The starting design was a nanobody of 125 residues, set against a bacterial N-acetyltransferase and holding it mainly through its CDR3 loop. All structures and outcomes described here are computational predictions, and none comes from an assay.

Target sequence: MLRIERIDPQSKAWQDFIVLCCEYFQRHWPTVYTNNSEAKIEELISSDLKQRFRQEDRGFFIMYLNDEPVAIANAWLSKDDDIILNVAEFYVRDEYHRHGLGKALWQNVISWGQSLGAVLVELETDGLKPANFFWKSLGLTVTHTAPRLRYSLTLVNK

Starting nanobody: QVQLVESGGGSVQAGGSLRLSCAASGSTSRLKIMGWFRQAPGKEREGVAALLKENGETYYADSVKGRFTVSLDNAKNTVYLQMNSLKPEDTALYYCAANRDYGLLIFFYPKPFYWGQGTQVTVSA

Structure prediction before any mutation:
Amino acid sequence: MLRIERIDPQSKAWQDFIVLCCEYFQRHWPTVYTNNSEAKIEELISSDLKQRFRQEDRGFFIMYLNDEPVAIANAWLSKDDDIILNVAEFYVRDEYHRHGLGKALWQNVISWGQSLGAVLVELETDGLKPANFFWKSLGLTVTHTAPRLRYSLTLVNK
Amino acid sequence: QVQLVESGGGSVQAGGSLRLSCAASGSTSRLKIMGWFRQAPGKEREGVAALLKENGETYYADSVKGRFTVSLDNAKNTVYLQMNSLKPEDTALYYCAANRDYGLLIFFYPKPFYWGQGTQVTVSA
């Protein structure tokens, strides 16, 4: 049974969300752990995410498959002339990649952003990684190549 | 589109001071964090100091705390790094960096969204 929840720091799922965020963080920036314990990094991530939630239109998403946490997303809305959905973190645990879970989570995040008026989605990633294939398969196109790849997609409401 | 331009680098003797400036231009109203990274020869790029534009909160690497001060001139969209009591180990290429997202942890460990080209600081023994 697949379910996706949009959560906040008071949700029962918060600790599961933090654990997966820590997995994502360690995967992308492992050198941070050289001088810091896992417990300290978890505390900093939790505090940082709570701060970001209070200051922005922020969407925290967690996906469960058979009650196991398998994926998370962290997205936020910037409100310039247009409303832009920014995807800060998007992570599916490796053992679950081949089940279409990434697309399902993505559709949930996009629907949330569109419901709040987003007309564009943007994200950045590090170069030539398997994730770049995933973003392109969702129709995102590269708009900047340096210092990091930036992907975007125009969102059509209704 | 945000452009960041650093200035103020140079050579000084140990114990000296330098002030770096970083002028931000373009779509700057949405920047949340500005700050400084540095990269010494043969080392990884590391965070030095950062400032949240909204409330002025600051963060410093342990190695520079008490010696460096980051500040912001909102009217000029310019962030400064005052570097006092400089040591030879402060020798590095210093980069201005900025991000539209919050969270000082994200700024220092995740890569920032915008970067300057860097300004060299050299501290002689």
């Amino acid at each position: 049974m697949l379910r996706i929840e949009r959560i906040d720091p008071q949700s029962k799922a918060w600790q599961d969300f933090i654990v997966l965020c820590c997995e994502y963080f360690q995967r992308h920036w492992p050198t941070v752990y050289t001088n810091n314990s896992e417990a300290k990094i978890e505390e900093l991530i939790s505090s940082d995410l709570k701060q970001r939630f209070r200051q922005e239109d922020r969407g925290f998403f967690i996906m469960y498959l058979n009650d196991e946490p398998v994926a998370i997303a962290n997205a936020w809305l910037s409100k310039d002339d247009d409303i832009i959905l920014n995807v800060a973190e998007f992570y599916v645990r490796d053992e679950y990649h081949r089940h279409g879970l990434g697309k399902a989570l993505w559709q949930n995040v996009i629907s949330w952003g569109q419901s709040l008026g987003a007309v564009l989605v943007e994200l950045e990633t590090d170069g030539l990684k398997p994730a770049n294939f995933f973003w392109k398969s969702l129709g995102l196109t590269v708009t900047h190549t340096a210092p990091r790849l930036r992907y975007s997609l125009t969102l059509v409401n209704k | 589109q945000v452009q960041l331009v650093e200035s103020g680098g140079g050579s000084v003797q140990a114990g000296g001071s330098l002030r770096l400036s970083c002028a931000a231009s373009g779509s700057t109203s949405r920047l949340k964090i500005m700050g400084w990274f540095r990269q010494a020869p043969g080392k990884e790029r590391e965070g030095v100091a950062a400032l949240l534009k909204e409330n002025g909160e600051t963060y410093y690497a342990d190695s520079v705390k008490g010696r460096f001060t980051v500040s912001l001139d909102n009217a000029k969209n310019t962030v400064y790094l005052q570097m006092n009591s400089l040591k030879p180990e402060d020798t590095a290429l210093y980069y201005c960096a900025a991000n539209r997202d919050y969270g000082l942890l994200i700024f220092f460990y995740p890569k920032p969204f915008y970067w300057g080209q860097g300004t060299q600081v050299t501290v002689s023994a």

Residues are numbered sequentially along each chain, with no antibody numbering scheme. In CDR3, the binder's Leu105 lay against the target's helical Phe25, Leu44, Ile45 and Asp48, while Tyr109 and Pro110 met the target's loop residue Trp29. The binder's Arg100 and Asp101 reached Trp76, on a target strand, and formed salt bridges nearby. Each step mutated the best design so far, called the reference, and was compared with it.

## Step 1: Positions 30 and 54

Glutamate in place of Arg30 in CDR1, together with aspartate in place of Glu54 in CDR2, was superior by the score. Arg30 had rested on the target's Lys79 and Asp80, forming a salt bridge with the latter, whereas Glu30 only grazed that patch. Glu54 had brushed the target's Gln55, and Asp54 found no lasting partner. The binder's Leu105 gained a backbone hydrogen bond to the target's Asp48. Neither mutation could be credited alone, and both entered the reference.

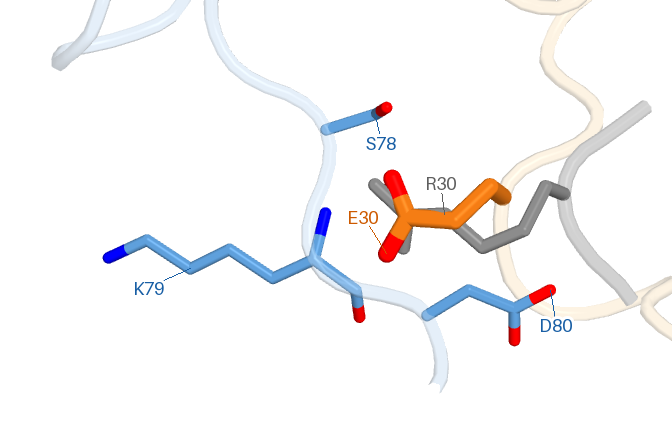
Glutamate in place of Arg30 near the target's Ser78, Lys79 and Asp80, with the old side chain gray, the new one orange and target residues blue. In every panel, a dashed line is a polar contact in that particular model; the text counts only contacts that most of the models share.

## Step 2: Position 113

The calculation favored arginine in place of Phe113, in CDR3. Phenylalanine had leaned on the target's strand residues Glu124 and Arg150. Arginine kept the Arg150 contact and formed salt bridges with Glu122 and Glu124, which probably outweighed the nearby like charge. The binder's Asp54 also paired with the target's Arg54. Arg113 was carried forward.

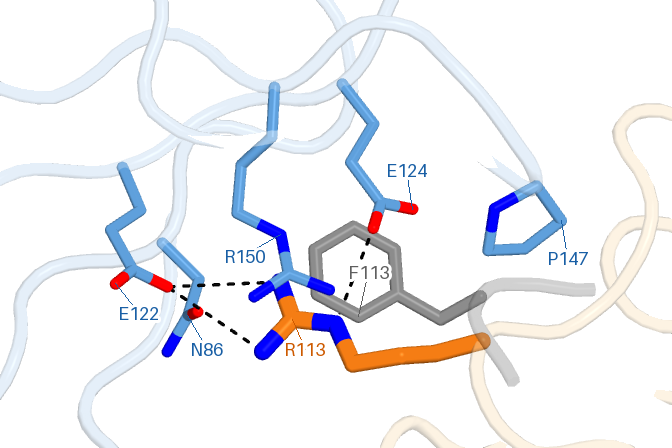
Arginine in place of Phe113, with the target's Glu122, Glu124 and Arg150.

## Step 3: Position 109

With phenylalanine in place of Tyr109, the design was far inferior by the score. The tyrosine had nestled against the target's Phe25, Trp29 and Val32, but the variant could not be placed reliably on the target. Only a hydroxyl had been removed, and the old contacts did not explain so large a drop. Tyr109 stayed.

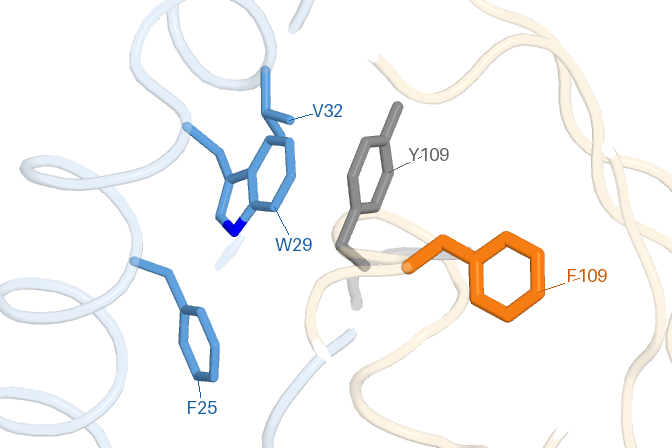
Phenylalanine in place of Tyr109, with the target's Phe25, Trp29 and Val32.

## Step 4: Position 104

Isoleucine in place of Leu104, in CDR3, left the score about level. Both residues hydrogen-bonded to the target's Asp48 through the backbone, which need not depend on how the side chain branches. New backbone bonds from the binder's Tyr102, Tyr109 and Pro110 brought no net advantage, and the reference kept leucine.

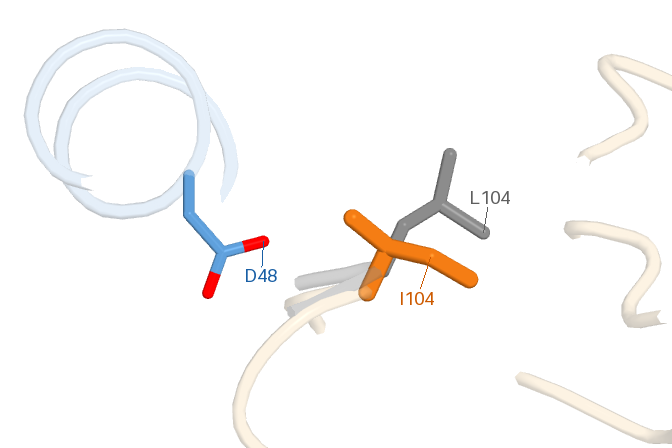
Isoleucine in place of Leu104, beside the target's Asp48.

## Step 5: Position 104

Glutamine in place of Leu104 was strongly disfavored by the calculation. Where leucine had made its backbone bond to the target's Asp48, the variant gave no dependable binding geometry. Since isoleucine had been tolerated, a hydrophobic side chain may help shape this part of the loop, though the backbone contact alone could not show that. The mutation was dropped.

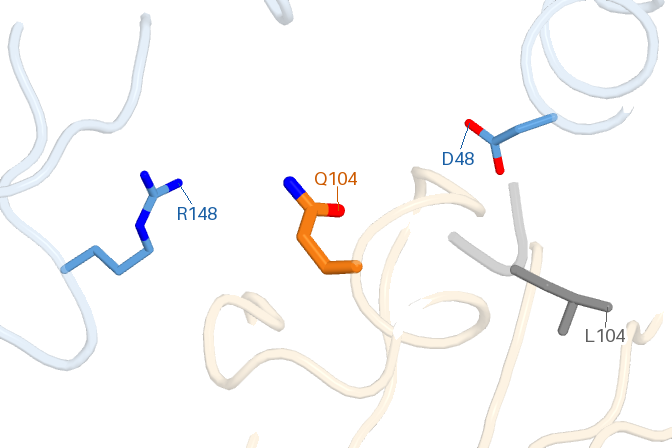
Glutamine in place of Leu104, laid onto the earlier design's pose near the target's Asp48 and Arg148.

## Step 6: Position 110

Putting isoleucine in place of Pro110 gave an inferior design by the score. Proline had touched the target's loop residues Trp29 and Arg148, while isoleucine reached only Trp29. Despite some new contacts elsewhere, the binder's Tyr109 left the target's Phe25, Leu105 lost its backbone bond to Asp48, and Asp54 lost its salt bridge. Proline's ring restricts the backbone and may have held CDR3 in a useful shape. It was retained.

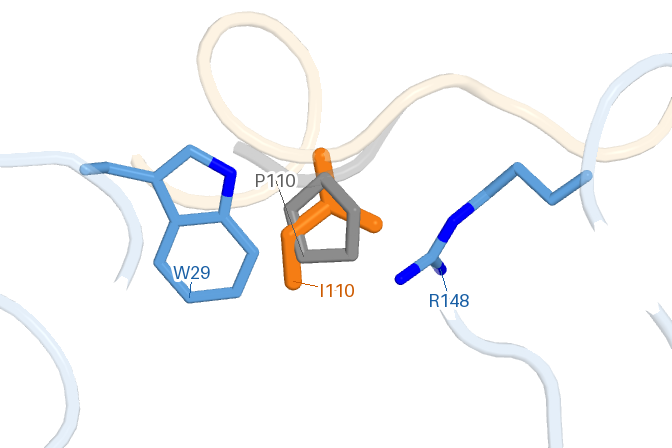
Isoleucine in place of Pro110, with the target's Trp29 and Arg148.

## Step 7: Position 52

The calculation was essentially indifferent to valine in place of Leu52, in CDR2. Leucine had only skimmed the target's Gln51, and the shorter valine made no consistent contact. The salt bridge between the binder's Asp54 and the target's Arg54 also disappeared, suggesting that neither interaction carried much weight here. Leu52 remained.

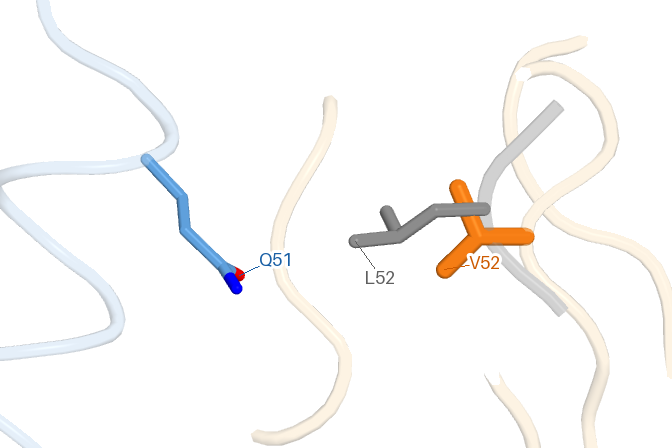
Valine in place of Leu52, near the target's Gln51.

## Step 8: Position 106

Serine in place of Ile106, in CDR3, proved superior by the score. Isoleucine had lain against the target's Arg52. Serine instead hydrogen-bonded to Asp48, on the same helical stretch, through both its backbone and its side chain. A small hydroxyl-bearing residue can donate a bond to a carboxylate, and probably suited this charged surface better than a hydrocarbon. Ser106 joined the reference.

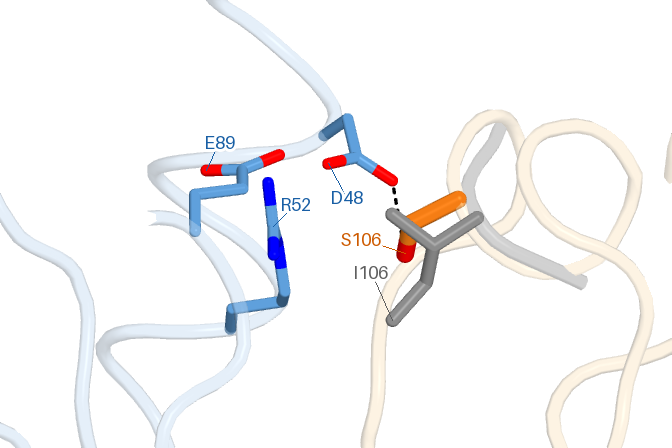
Serine in place of Ile106, with the target's Asp48, Arg52 and Glu89.

## Step 9: Position 106

The calculation disfavored valine in place of Ser106. The bonds from this position to the target's Asp48 vanished, and valine settled on Arg52 as isoleucine had. The binder's Leu104 also lost touch with the target's Gln51. Valine is smaller than isoleucine but equally nonpolar, so serine's advantage probably owed something to its hydroxyl. Serine stayed.

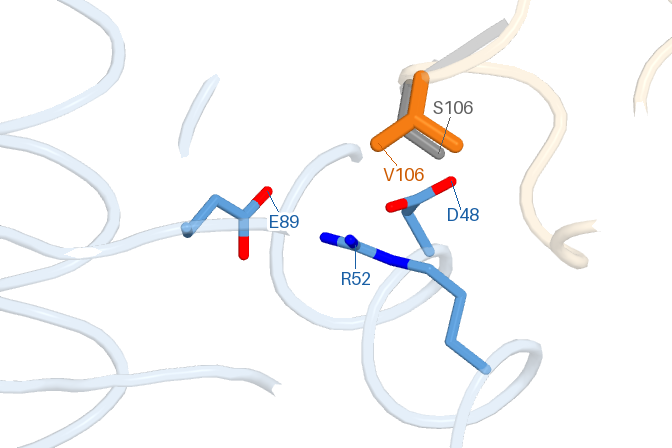
Valine in place of Ser106, with the target's Asp48, Arg52 and Glu89.

## Step 10: Position 102

Histidine in place of Tyr102, in CDR3, scored about the same as the reference. Tyrosine had spread across the target's Gln51, Arg52, Arg54 and Gln55. The smaller ring touched only the arginines but added a hydrogen bond to Arg54, perhaps an even trade. The reference was unchanged.

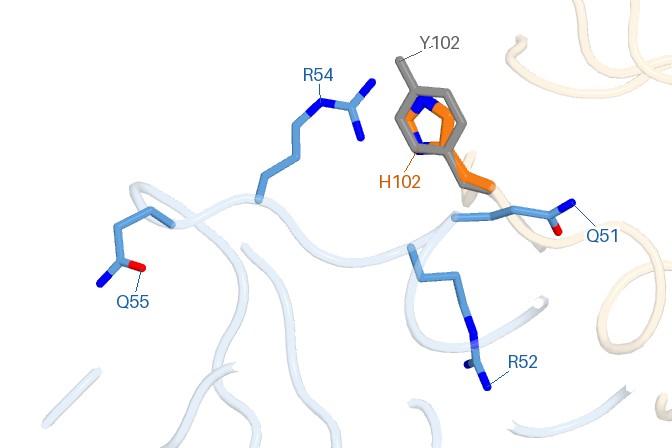
Histidine in place of Tyr102, with the target's Gln51, Arg52, Arg54 and Gln55.

## Step 11: Position 30

Restoring arginine in place of Glu30 made little difference to the score. Glutamate had sat near the like charge of the target's Asp80, while arginine formed a salt bridge there and hydrogen-bonded to the backbone of Lys79. Elsewhere, the binder's Ser106 gained contact with the target's Arg52, and Arg100 lost its packing on Trp76. Better charge matching thus brought no predicted gain in binding, and Glu30 was kept.

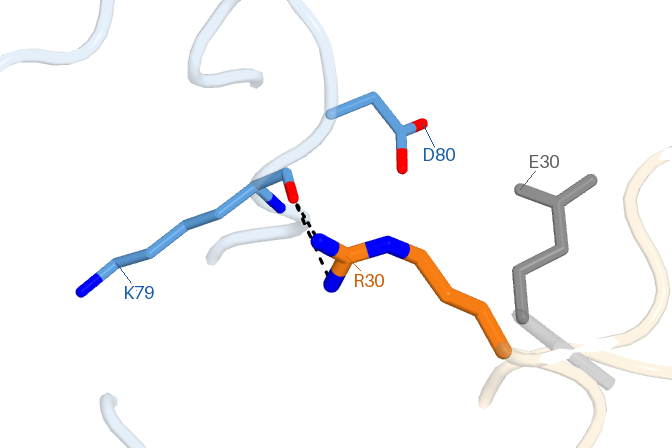
Arginine in place of Glu30, beside the target's Lys79 and Asp80.

## Step 12: Position 109

Asparagine in place of Tyr109 was inferior by the score. Of the tyrosine's target partners, Phe25, Trp29 and Val32, only Trp29 remained. The binder's Leu105 also came away from the target's Phe25 and Ile45, and Asp101 stopped packing on Arg52, although Gly103 gained a backbone bond to Gln51. A short polar side chain probably left this hydrophobic patch poorly covered. The mutation was discarded.

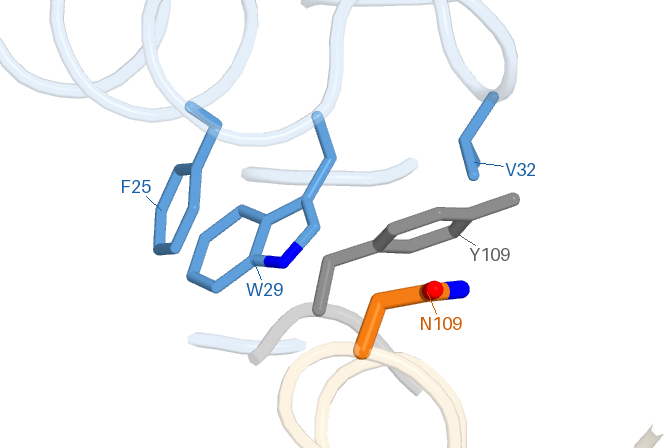
Asparagine in place of Tyr109, with the target's Phe25, Trp29 and Val32.

## Step 13: Positions 101 and 106

Glutamine in place of Asp101, combined with lysine in place of Ser106, was heavily disfavored by the calculation. Asp101 had formed a salt bridge with the target's Arg58 and a hydrogen bond with Trp76; neutral glutamine gave these up, hydrogen-bonding to Arg52 and Arg58 instead. Lysine kept the backbone bond to the target's Asp48 and paired with Glu89, but lost serine's side-chain bond and approached the positive Arg52.

Several CDR2 contacts also fell away. Removing a negative charge and adding a positive one beside target arginines may have been costly, but the two effects could not be separated. Neither mutation was kept.

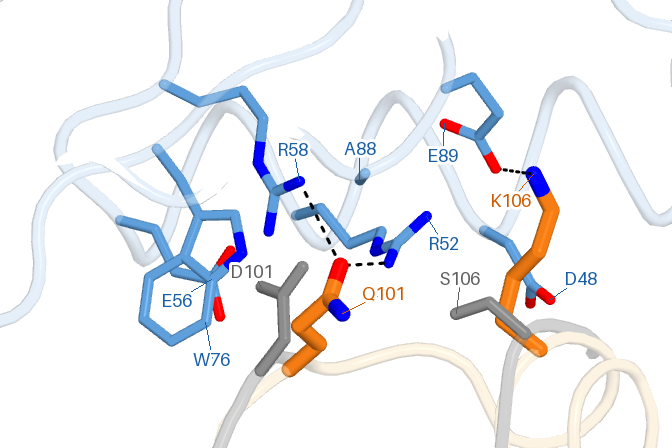
Glutamine in place of Asp101 and lysine in place of Ser106, with target residues including Asp48, Arg52, Arg58, Trp76 and Glu89.

## Step 14: Positions 52 and 109

A design with tryptophan in place of Leu52 and valine in place of Tyr109 was much inferior by the score. Tryptophan touched the target's Gln51, as leucine did in this reference, while valine kept Trp29 but missed Phe25 and Val32. The binder's Tyr102 and Leu104 lost their hold on the target's Gln51, though Asp101 gained a salt bridge with Arg52. The shrunken contact at 109 echoed the asparagine variant, but the bulky tryptophan might also have contributed. Both were set aside.

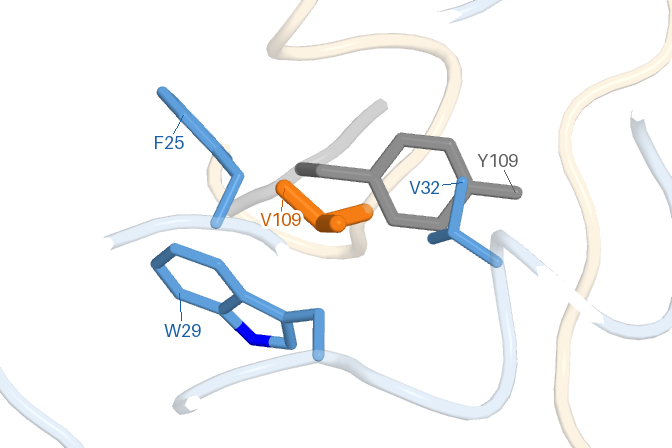
Valine in place of Tyr109, with the target's Phe25, Trp29 and Val32.

## Step 15: Positions 54 and 109

Glutamate in place of Asp54, along with phenylalanine in place of Tyr109, was neither favored nor disfavored by the calculation. Glutamate preserved the salt bridge to the target's Arg54, and phenylalanine covered Phe25, Trp29 and Val32 as tyrosine had. The binder's Tyr102 and Arg113 lost some packing.

Phenylalanine had fared very differently in step 3, when the binder carried Asp54 and Ile106. The hydroxyl therefore seemed dispensable in at least one setting, though the contacts did not explain the difference. The reference stood.

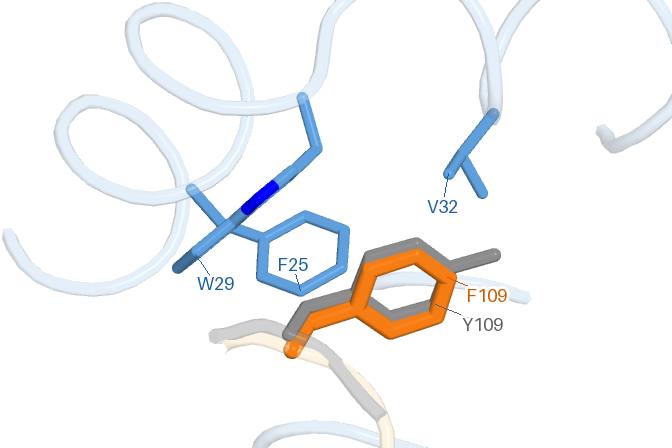
Phenylalanine in place of Tyr109, against the target's Phe25, Trp29 and Val32.

## What the predictions favor

The best design was the one from step 8, carrying Glu30, Asp54, Ser106 and Arg113. It was far superior to the start by the score, and its interface was predicted with confidence.

Final nanobody: QVQLVESGGGSVQAGGSLRLSCAASGSTSELKIMGWFRQAPGKEREGVAALLKDNGETYYADSVKGRFTVSLDNAKNTVYLQMNSLKPEDTALYYCAANRDYGLLSFFYPKPRYWGQGTQVTVSA

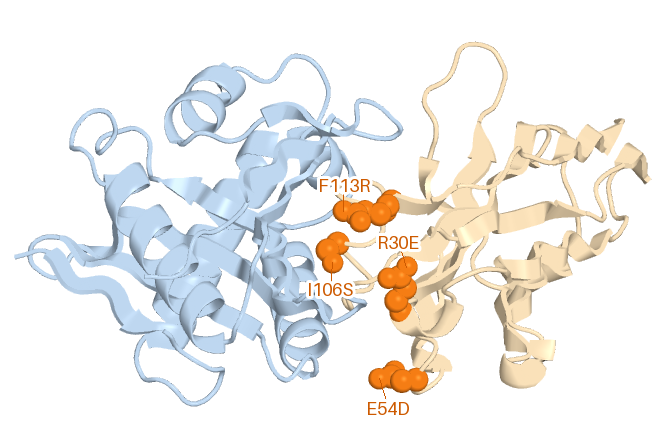
The whole final complex, with the target pale blue, the binder pale orange and side chains that differ from the start shown as orange spheres.

The predictions favored a CDR3 that matched each patch of the target. The hydrophobic surface around the target's Phe25, Trp29 and Val32 suited an aromatic ring at binder position 109, most dependably tyrosine, with proline at 110. The target's Asp48 suited serine at 106 and backbone bonds from Leu104 and Leu105, and the acidic Glu122 and Glu124 suited arginine at 113. The binder's Arg100, Leu105 and Trp115 made contacts throughout from start to finish but were never varied, and Asp101, paired with the target's Arg58, was never changed alone. Binder positions 30, 52 and 102 tolerated the single substitutions tried, and 104 accepted either leucine or isoleucine.

The calculations argued against short side chains at 109, glutamine at 104, isoleucine at 110, branched hydrophobic residues at 106, and the pairing of a neutral 101 with a positive 106 beside the target's arginines.